The target, an aminoglycoside phosphotransferase domain-containing protein from Penicillium, possibly one domain of it: MTKFSSIAENLPDESVREMNFLDSSFFKEPSKSLPTPAQVRALSTDIHANPQPQPVVFEECEVFVKFGPYVTVAEAQCLWMIKRTFGNEIPVPEIFGWRVDEENYVFLYMELIQGQTLQDGWNELDS

The starting design, a 64-residue minibinder: NEKALELALAFFDAVEDQYSPEQVKENAEYWMKQVRRVIKEYPPDSPQGQNARVMLAALKKRLQ

The site combines a hydrophobic helical surface (target Cys78, Leu79, Met81, Ile82 and Phe86) with neighbouring loops, strands and charged residues such as Lys66 and Glu75. All three binder helices touch the target, as does the loop after helix 1. Structures and effects on binding are computed, not measured, and may be mistaken. Each trial modifies the template, the best design so far.

Trial 1 pairs D13N with Q23R. Asp13, in helix 1, lies against target Glu75 and makes a backbone hydrogen bond to Lys66; Gln23, in helix 2, grazes target Leu118. The predicted effect is strongly negative. Asn13 removes a pairing of like charges but loses the hydrogen bond, and Arg23 only brushes target Asp120. Neither swap can be blamed alone.

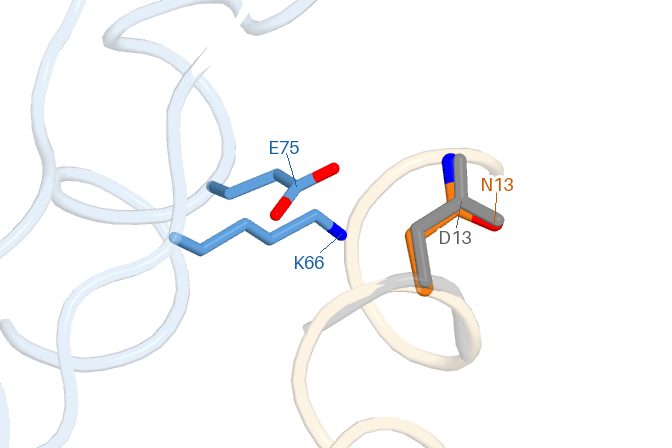
D13N beside target Lys66 and Glu75, with the old side chain gray, the new one orange and target residues blue. The close-ups each come from a single predicted structure, whose polar contacts are dashed; the text goes by what most predictions agree on, which may be fewer bonds.

Trial 2, Y30K, replaces a helix 2 tyrosine that scarcely reaches target Glu89. Predicted binding is stronger. Lys30 rests against target Trp122, perhaps because an aromatic face suits its long, positively charged side chain. Y30K enters the template.

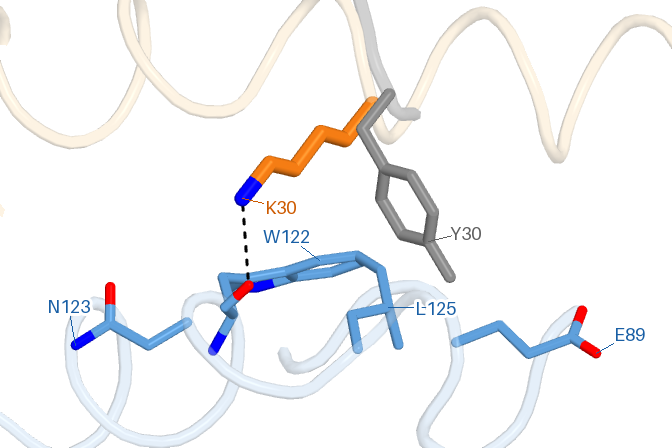
Y30K with target Glu89, Trp122, Asn123 and Leu125.

Trial 3 combines V35T in helix 2 with A52R in helix 3. Val35 sits against target Phe86, which Ala52 touches lightly. The variant is expected to be a much weaker binder, and it has no reliable bound model. A hydroxyl or a bulky charge may be unwelcome beside this ring.

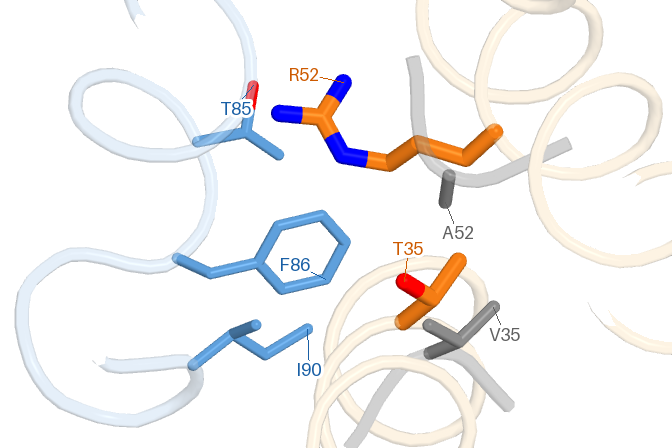
V35T and A52R, overlaid on the template's pose, with target Thr85, Phe86 and Ile90.

In trial 4, A10D alters a helix 1 alanine nestled against target Ala74 and Glu75. The swap is predicted to be highly deleterious. Asp10 contacts target Ala74 and Cys78 but leaves Glu75, and binder Glu6 loses its packing. Added bulk and charge repulsion are both plausible causes.

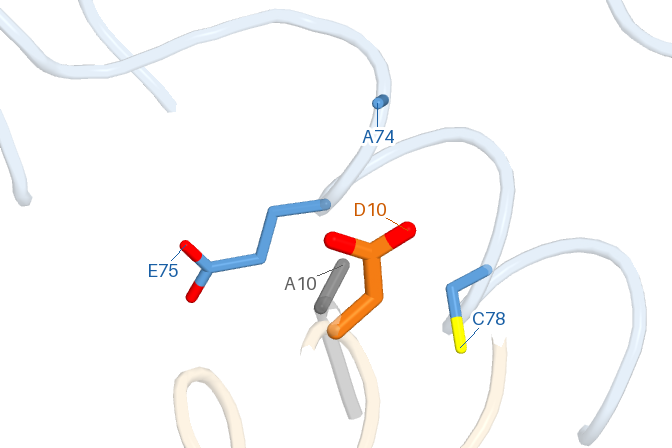
A10D with target Ala74, Glu75 and Cys78.

Trial 5 makes G49A in helix 3, where the glycine has no lasting target contact. The result is inferior by the score. Ala49 also contacts nothing steadily, but neighbouring Gln50 loses its hydrogen bond to the backbone of target Ile7, suggesting an indirect effect.

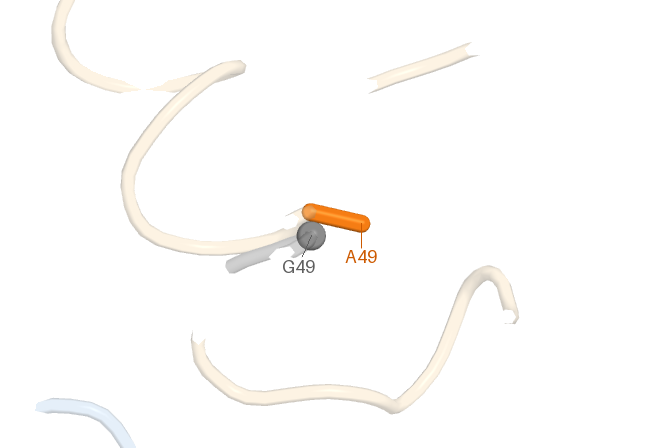
G49A, with no target residue near enough to draw.

Trial 6 joins L7N and V35Q. Leu7, in helix 1, fits among target Ile7, Leu11, Gln77 and Cys78, while Val35 meets target Phe86. Predicted binding is far weaker. The binder shifts, with Asn7 merely skimming target Cys78 and Gln35 skimming target Phe86. Polar amides probably substitute poorly for hydrophobic packing at one or both positions.

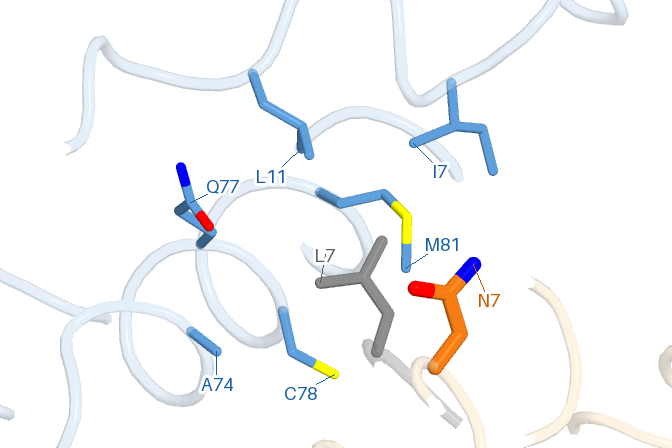
L7N with target Ile7, Leu11, Gln77 and Cys78.

Trial 7 changes that same enclosed leucine alone, through L7K. The effect is predicted to be severely deleterious, and no dependable binding arrangement emerges. The largely nonpolar pocket likely cannot repay the cost of stripping water from a charged group.

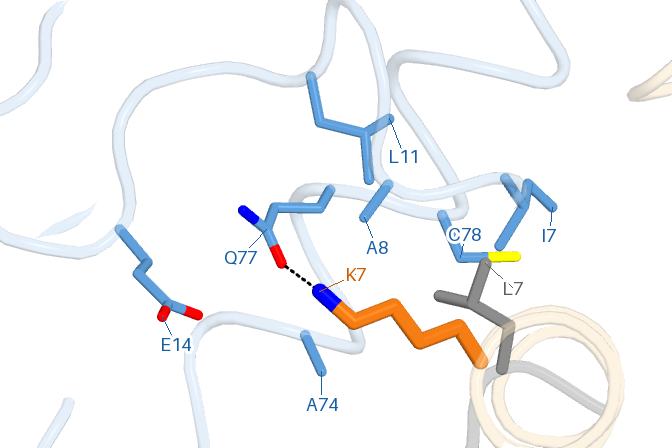
L7K amid target Ile7, Leu11, Glu14, Gln77 and Cys78.

Trial 8, Q18P, moves to the binder's loop. Gln18 lies against target Phe64 and Ile113 and hydrogen-bonds to the backbone of Glu111 and Ile113. This variant is far inferior by the score and cannot be placed with confidence. Proline lacks glutamine's reach and may also distort the loop.

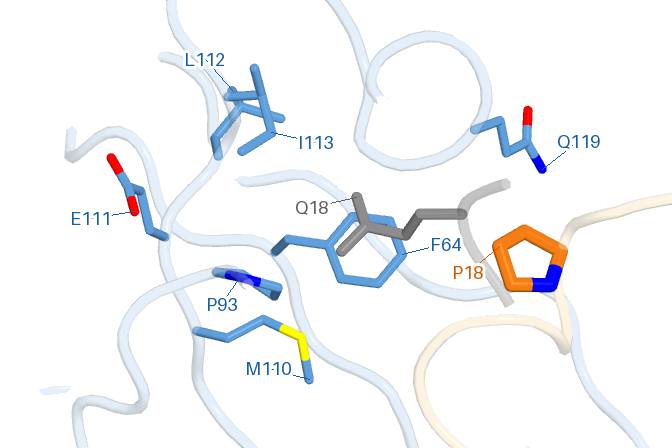
Q18P with target Phe64, Glu111 and Ile113.

Trial 9, A10R, revisits the alanine facing target Ala74 and Glu75. The predicted effect is sharply negative. Arg10 retains only target Ala74, and binder Lys3 loses its packing against target Ile7, Ala8 and Leu11. Since both charges fare badly here, limited room is the likelier explanation.

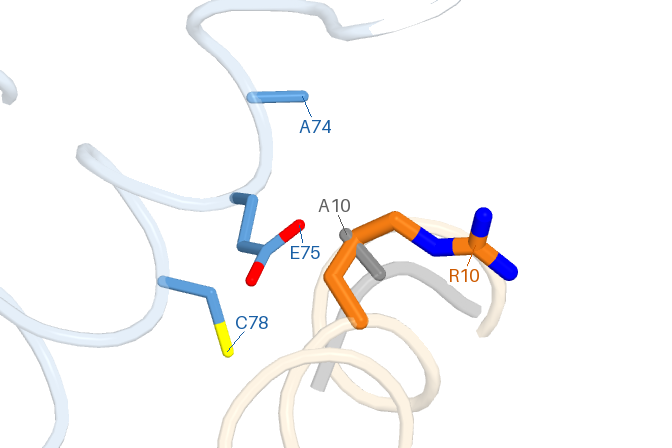
A10R with target Ala74, Glu75 and Cys78.

Trial 10 couples L5A with Q18M. Leu5, in helix 1, has no regular target partner, whereas Gln18 bonds to the target backbone at Glu111 and Ile113. The pair is predicted to be beneficial. Ala5 stays off the interface; Met18 exchanges the hydrogen bonds for packing against target Pro91, Val92, Pro93 and Ile113, and binder Glu16 gains a salt bridge to target Lys66. Methionine plausibly suits this nonpolar patch, although the two effects are not separated. Both swaps are kept.

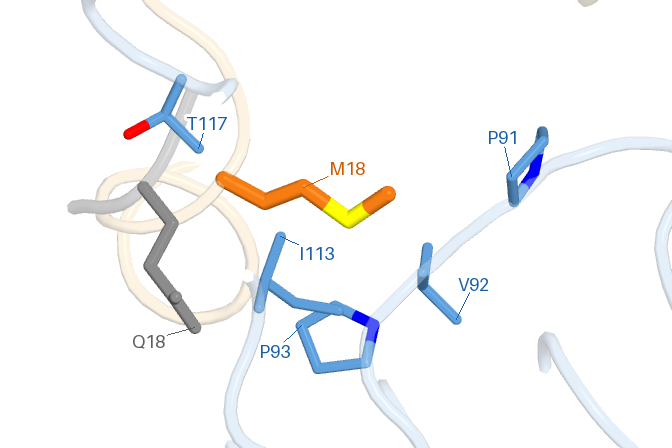
Q18M, with the old binder overlaid on the new pose, beside target Pro91, Val92, Pro93 and Ile113.

Trial 11 introduces P21D and Q50N. Pro21, in helix 2, makes no consistent contact; Gln50 touches target Ile7 and hydrogen-bonds to the backbone of Ser5. A much weaker binder is expected. With no trustworthy complex to inspect, the shortened amide and altered helix geometry both remain possible causes.

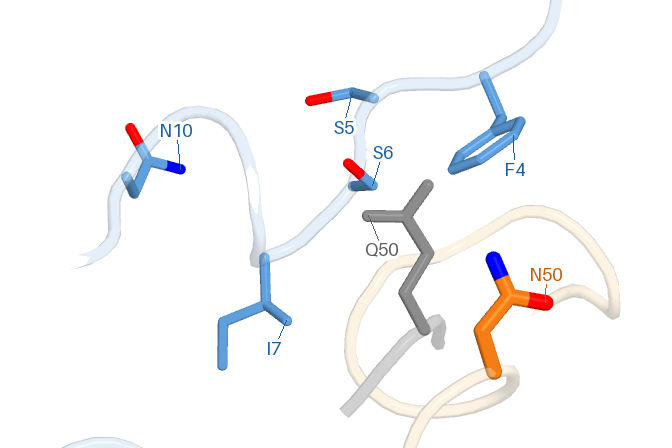
Q50N with target Phe4, Ser5, Ile7 and Asn10.

Trial 12, E22K, reverses a helix 2 charge that has no steady target partner. It is predicted to be neutral. Binder Gln50 gains a hydrogen bond to target Asn10, but Lys22 remains unengaged, which probably explains the tolerance. The template stands.

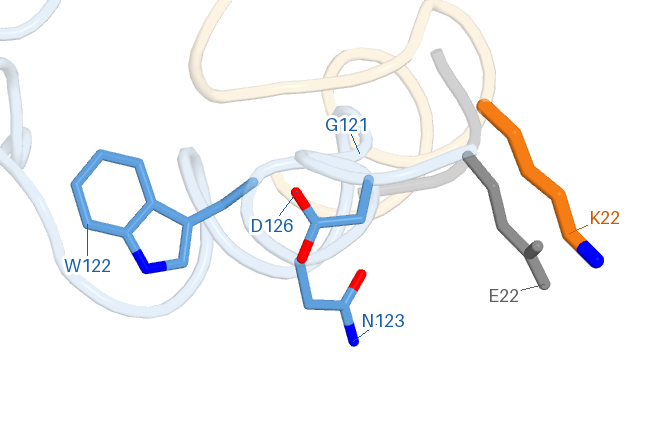
E22K with target Gly121, Trp122, Asn123 and Asp126.

In trial 13, D13P replaces the aspartate beside target Lys66 and Glu75. Predicted binding is essentially unchanged, and the swap is not adopted. Pro13 preserves both the packing and the backbone hydrogen bond that Asn13 lost. Relieving the repulsion from target Glu75 apparently brings little net benefit.

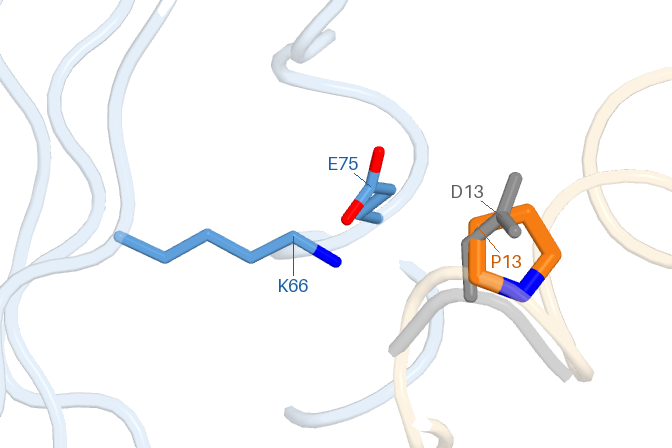
D13P with target Lys66 and Glu75.

Trial 14 applies W31I and V35G to helix 2 residues resting on target Ile90 and Phe86, respectively. The combination is predicted to be very deleterious, and its placement is uncertain. Shrinking both side chains may remove hydrophobic cover, and glycine may loosen the helix.

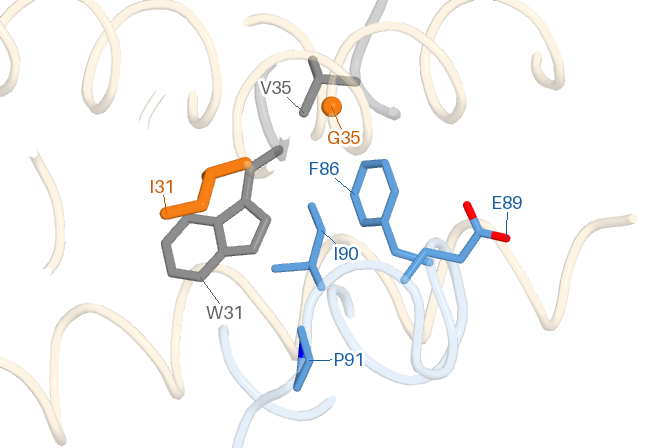
W31I and V35G, overlaid on the template's pose, with target Phe86, Glu89, Ile90 and Pro91.

Trial 15 tests A14S with E22L. Ala14, in helix 1, contacts target Glu75 and Leu79; Glu22 is off the interface. Predicted binding is much weaker. Ser14 hydrogen-bonds to target Glu75 in place of that packing, while binder Asp13 and Glu16 lose their links to target Lys66. Leu22 finds no partner, so suspicion falls on the serine, without proof.

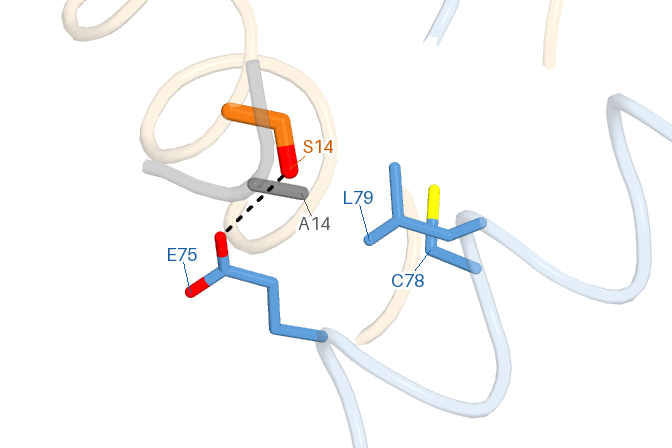
A14S with target Glu75, Cys78 and Leu79.

Trial 16 combines M18Q, at the methionine covering target Pro91 to Pro93 and Ile113, with L59A, at a helix 3 position lacking steady contact. The predicted effect is neutral, and the template stays. The binder shifts, Gln18 recovers its hydrogen bonds, and Ala59 remains unengaged. Glutamine thus seems workable too, which cautions against crediting trial 10 to methionine alone.

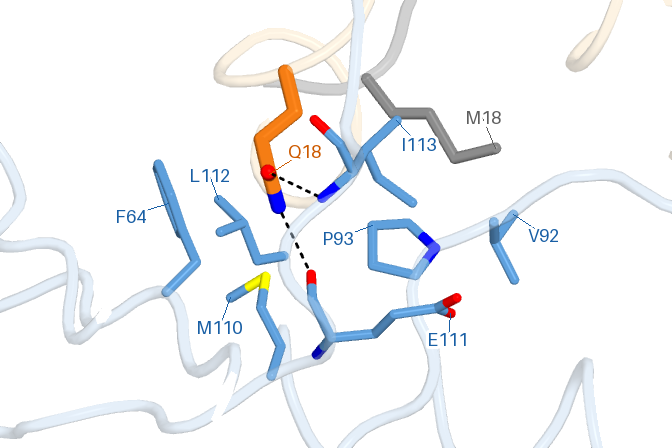
M18Q with target Phe64, Pro93, Glu111 and Ile113.

Trial 17 repeats M18Q at that patch, now with V35A at the valine against target Phe86. The design is expected to be a weaker binder. Gln18 again forms its hydrogen bonds, but Ala35 hardly reaches the ring. Comparison with trial 16 points tentatively to lost valine packing.

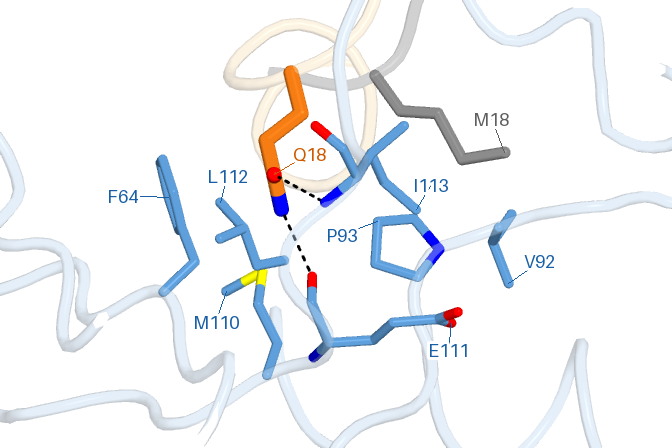
M18Q with target Phe64, Val92, Glu111 and Ile113.

Trial 18, Q23E, puts a charge on a residue now only brushing target Gln119. The swap is predicted to be neutral and is not retained. Glu23 makes no persistent contact, consistent with a peripheral position.

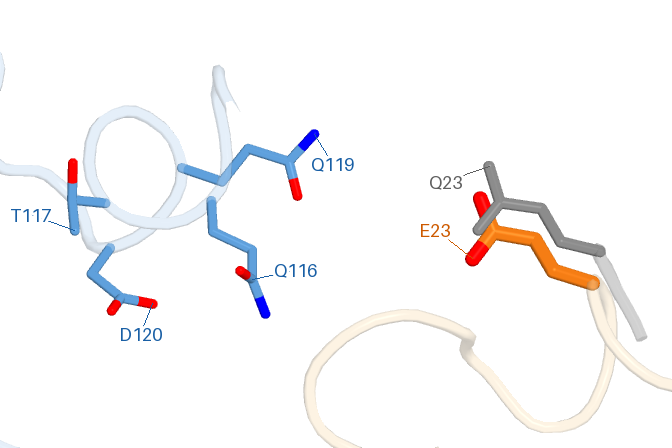
Q23E with target Gln116, Thr117, Gln119 and Asp120.

Trial 19, W31F, exchanges the tryptophan lying against target Ile90. The variant is superior by the score and becomes the template. The binder shifts, Phe31 contacts target Met81, Ile82, Phe86 and Ile90, and binder Met18 gains target Phe64 and Met110. The smaller, wholly nonpolar ring appears to settle more fully into this hydrophobic surface.

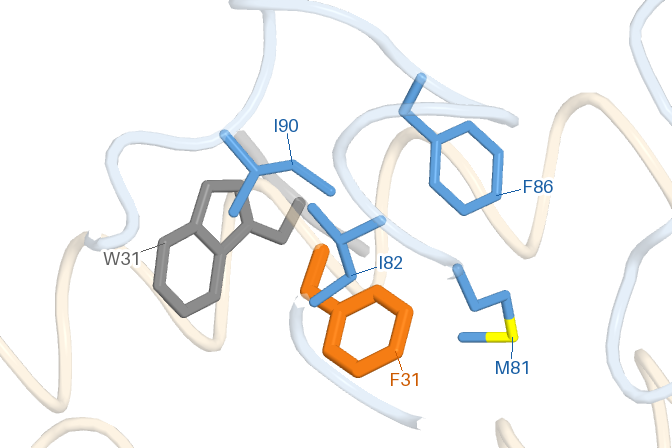
W31F, with the old binder overlaid on the new pose, beside target Met81, Ile82, Phe86 and Ile90.

The best design carries L5A, Q18M, Y30K and W31F. Its interface is modelled with confidence, and its predicted binding is far stronger than at the start. Its sequence is: NEKAAELALAFFDAVEDMYSPEQVKENAEKFMKQVRRVIKEYPPDSPQGQNARVMLAALKKRLQ

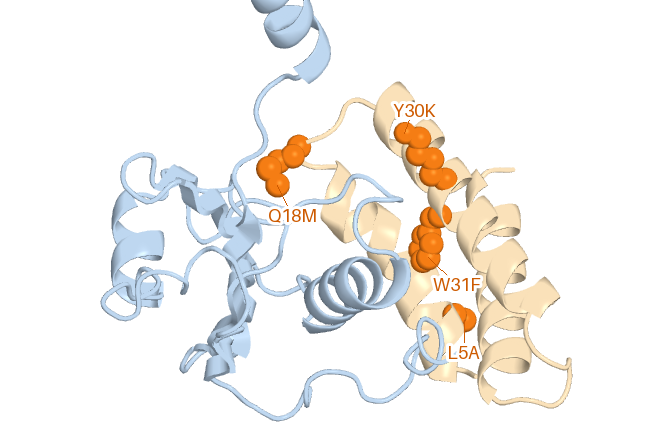
The whole final complex, with the target pale blue, the binder pale orange and side chains that differ from the start as orange spheres.

Against this target, the predictions favor closely fitted hydrophobic side chains. Helix 1 does best with leucine at position 7, among target Leu11, Gln77 and Cys78, and with small alanines at 10 and 14 against the target helix. Binder Phe11 adds nonpolar contact and Asp17 forms a salt bridge to target Lys66, although neither is varied here. Position 13 accepts aspartate or proline, both of which keep the backbone hydrogen bond to that lysine.

In the loop, position 18 appears to need a long, flexible side chain, methionine or glutamine, that reaches target Phe64 and Ile113. In helix 2, the predictions prefer phenylalanine at 31 for the patch around target Ile82 and Phe86, and lysine over tyrosine at 30, although its partner changes to target Pro91 in the final model. Valine is the safest choice at 35, since every variant replacing it fares worse, but it is never changed alone and is not among the final contacts.

The predictions disfavor charge or polarity in the hydrophobic contacts, bulk at position 10, proline at 18 and alanine at 49. Changes of charge at the periphery, such as E22K and Q23E, offer no expected gain.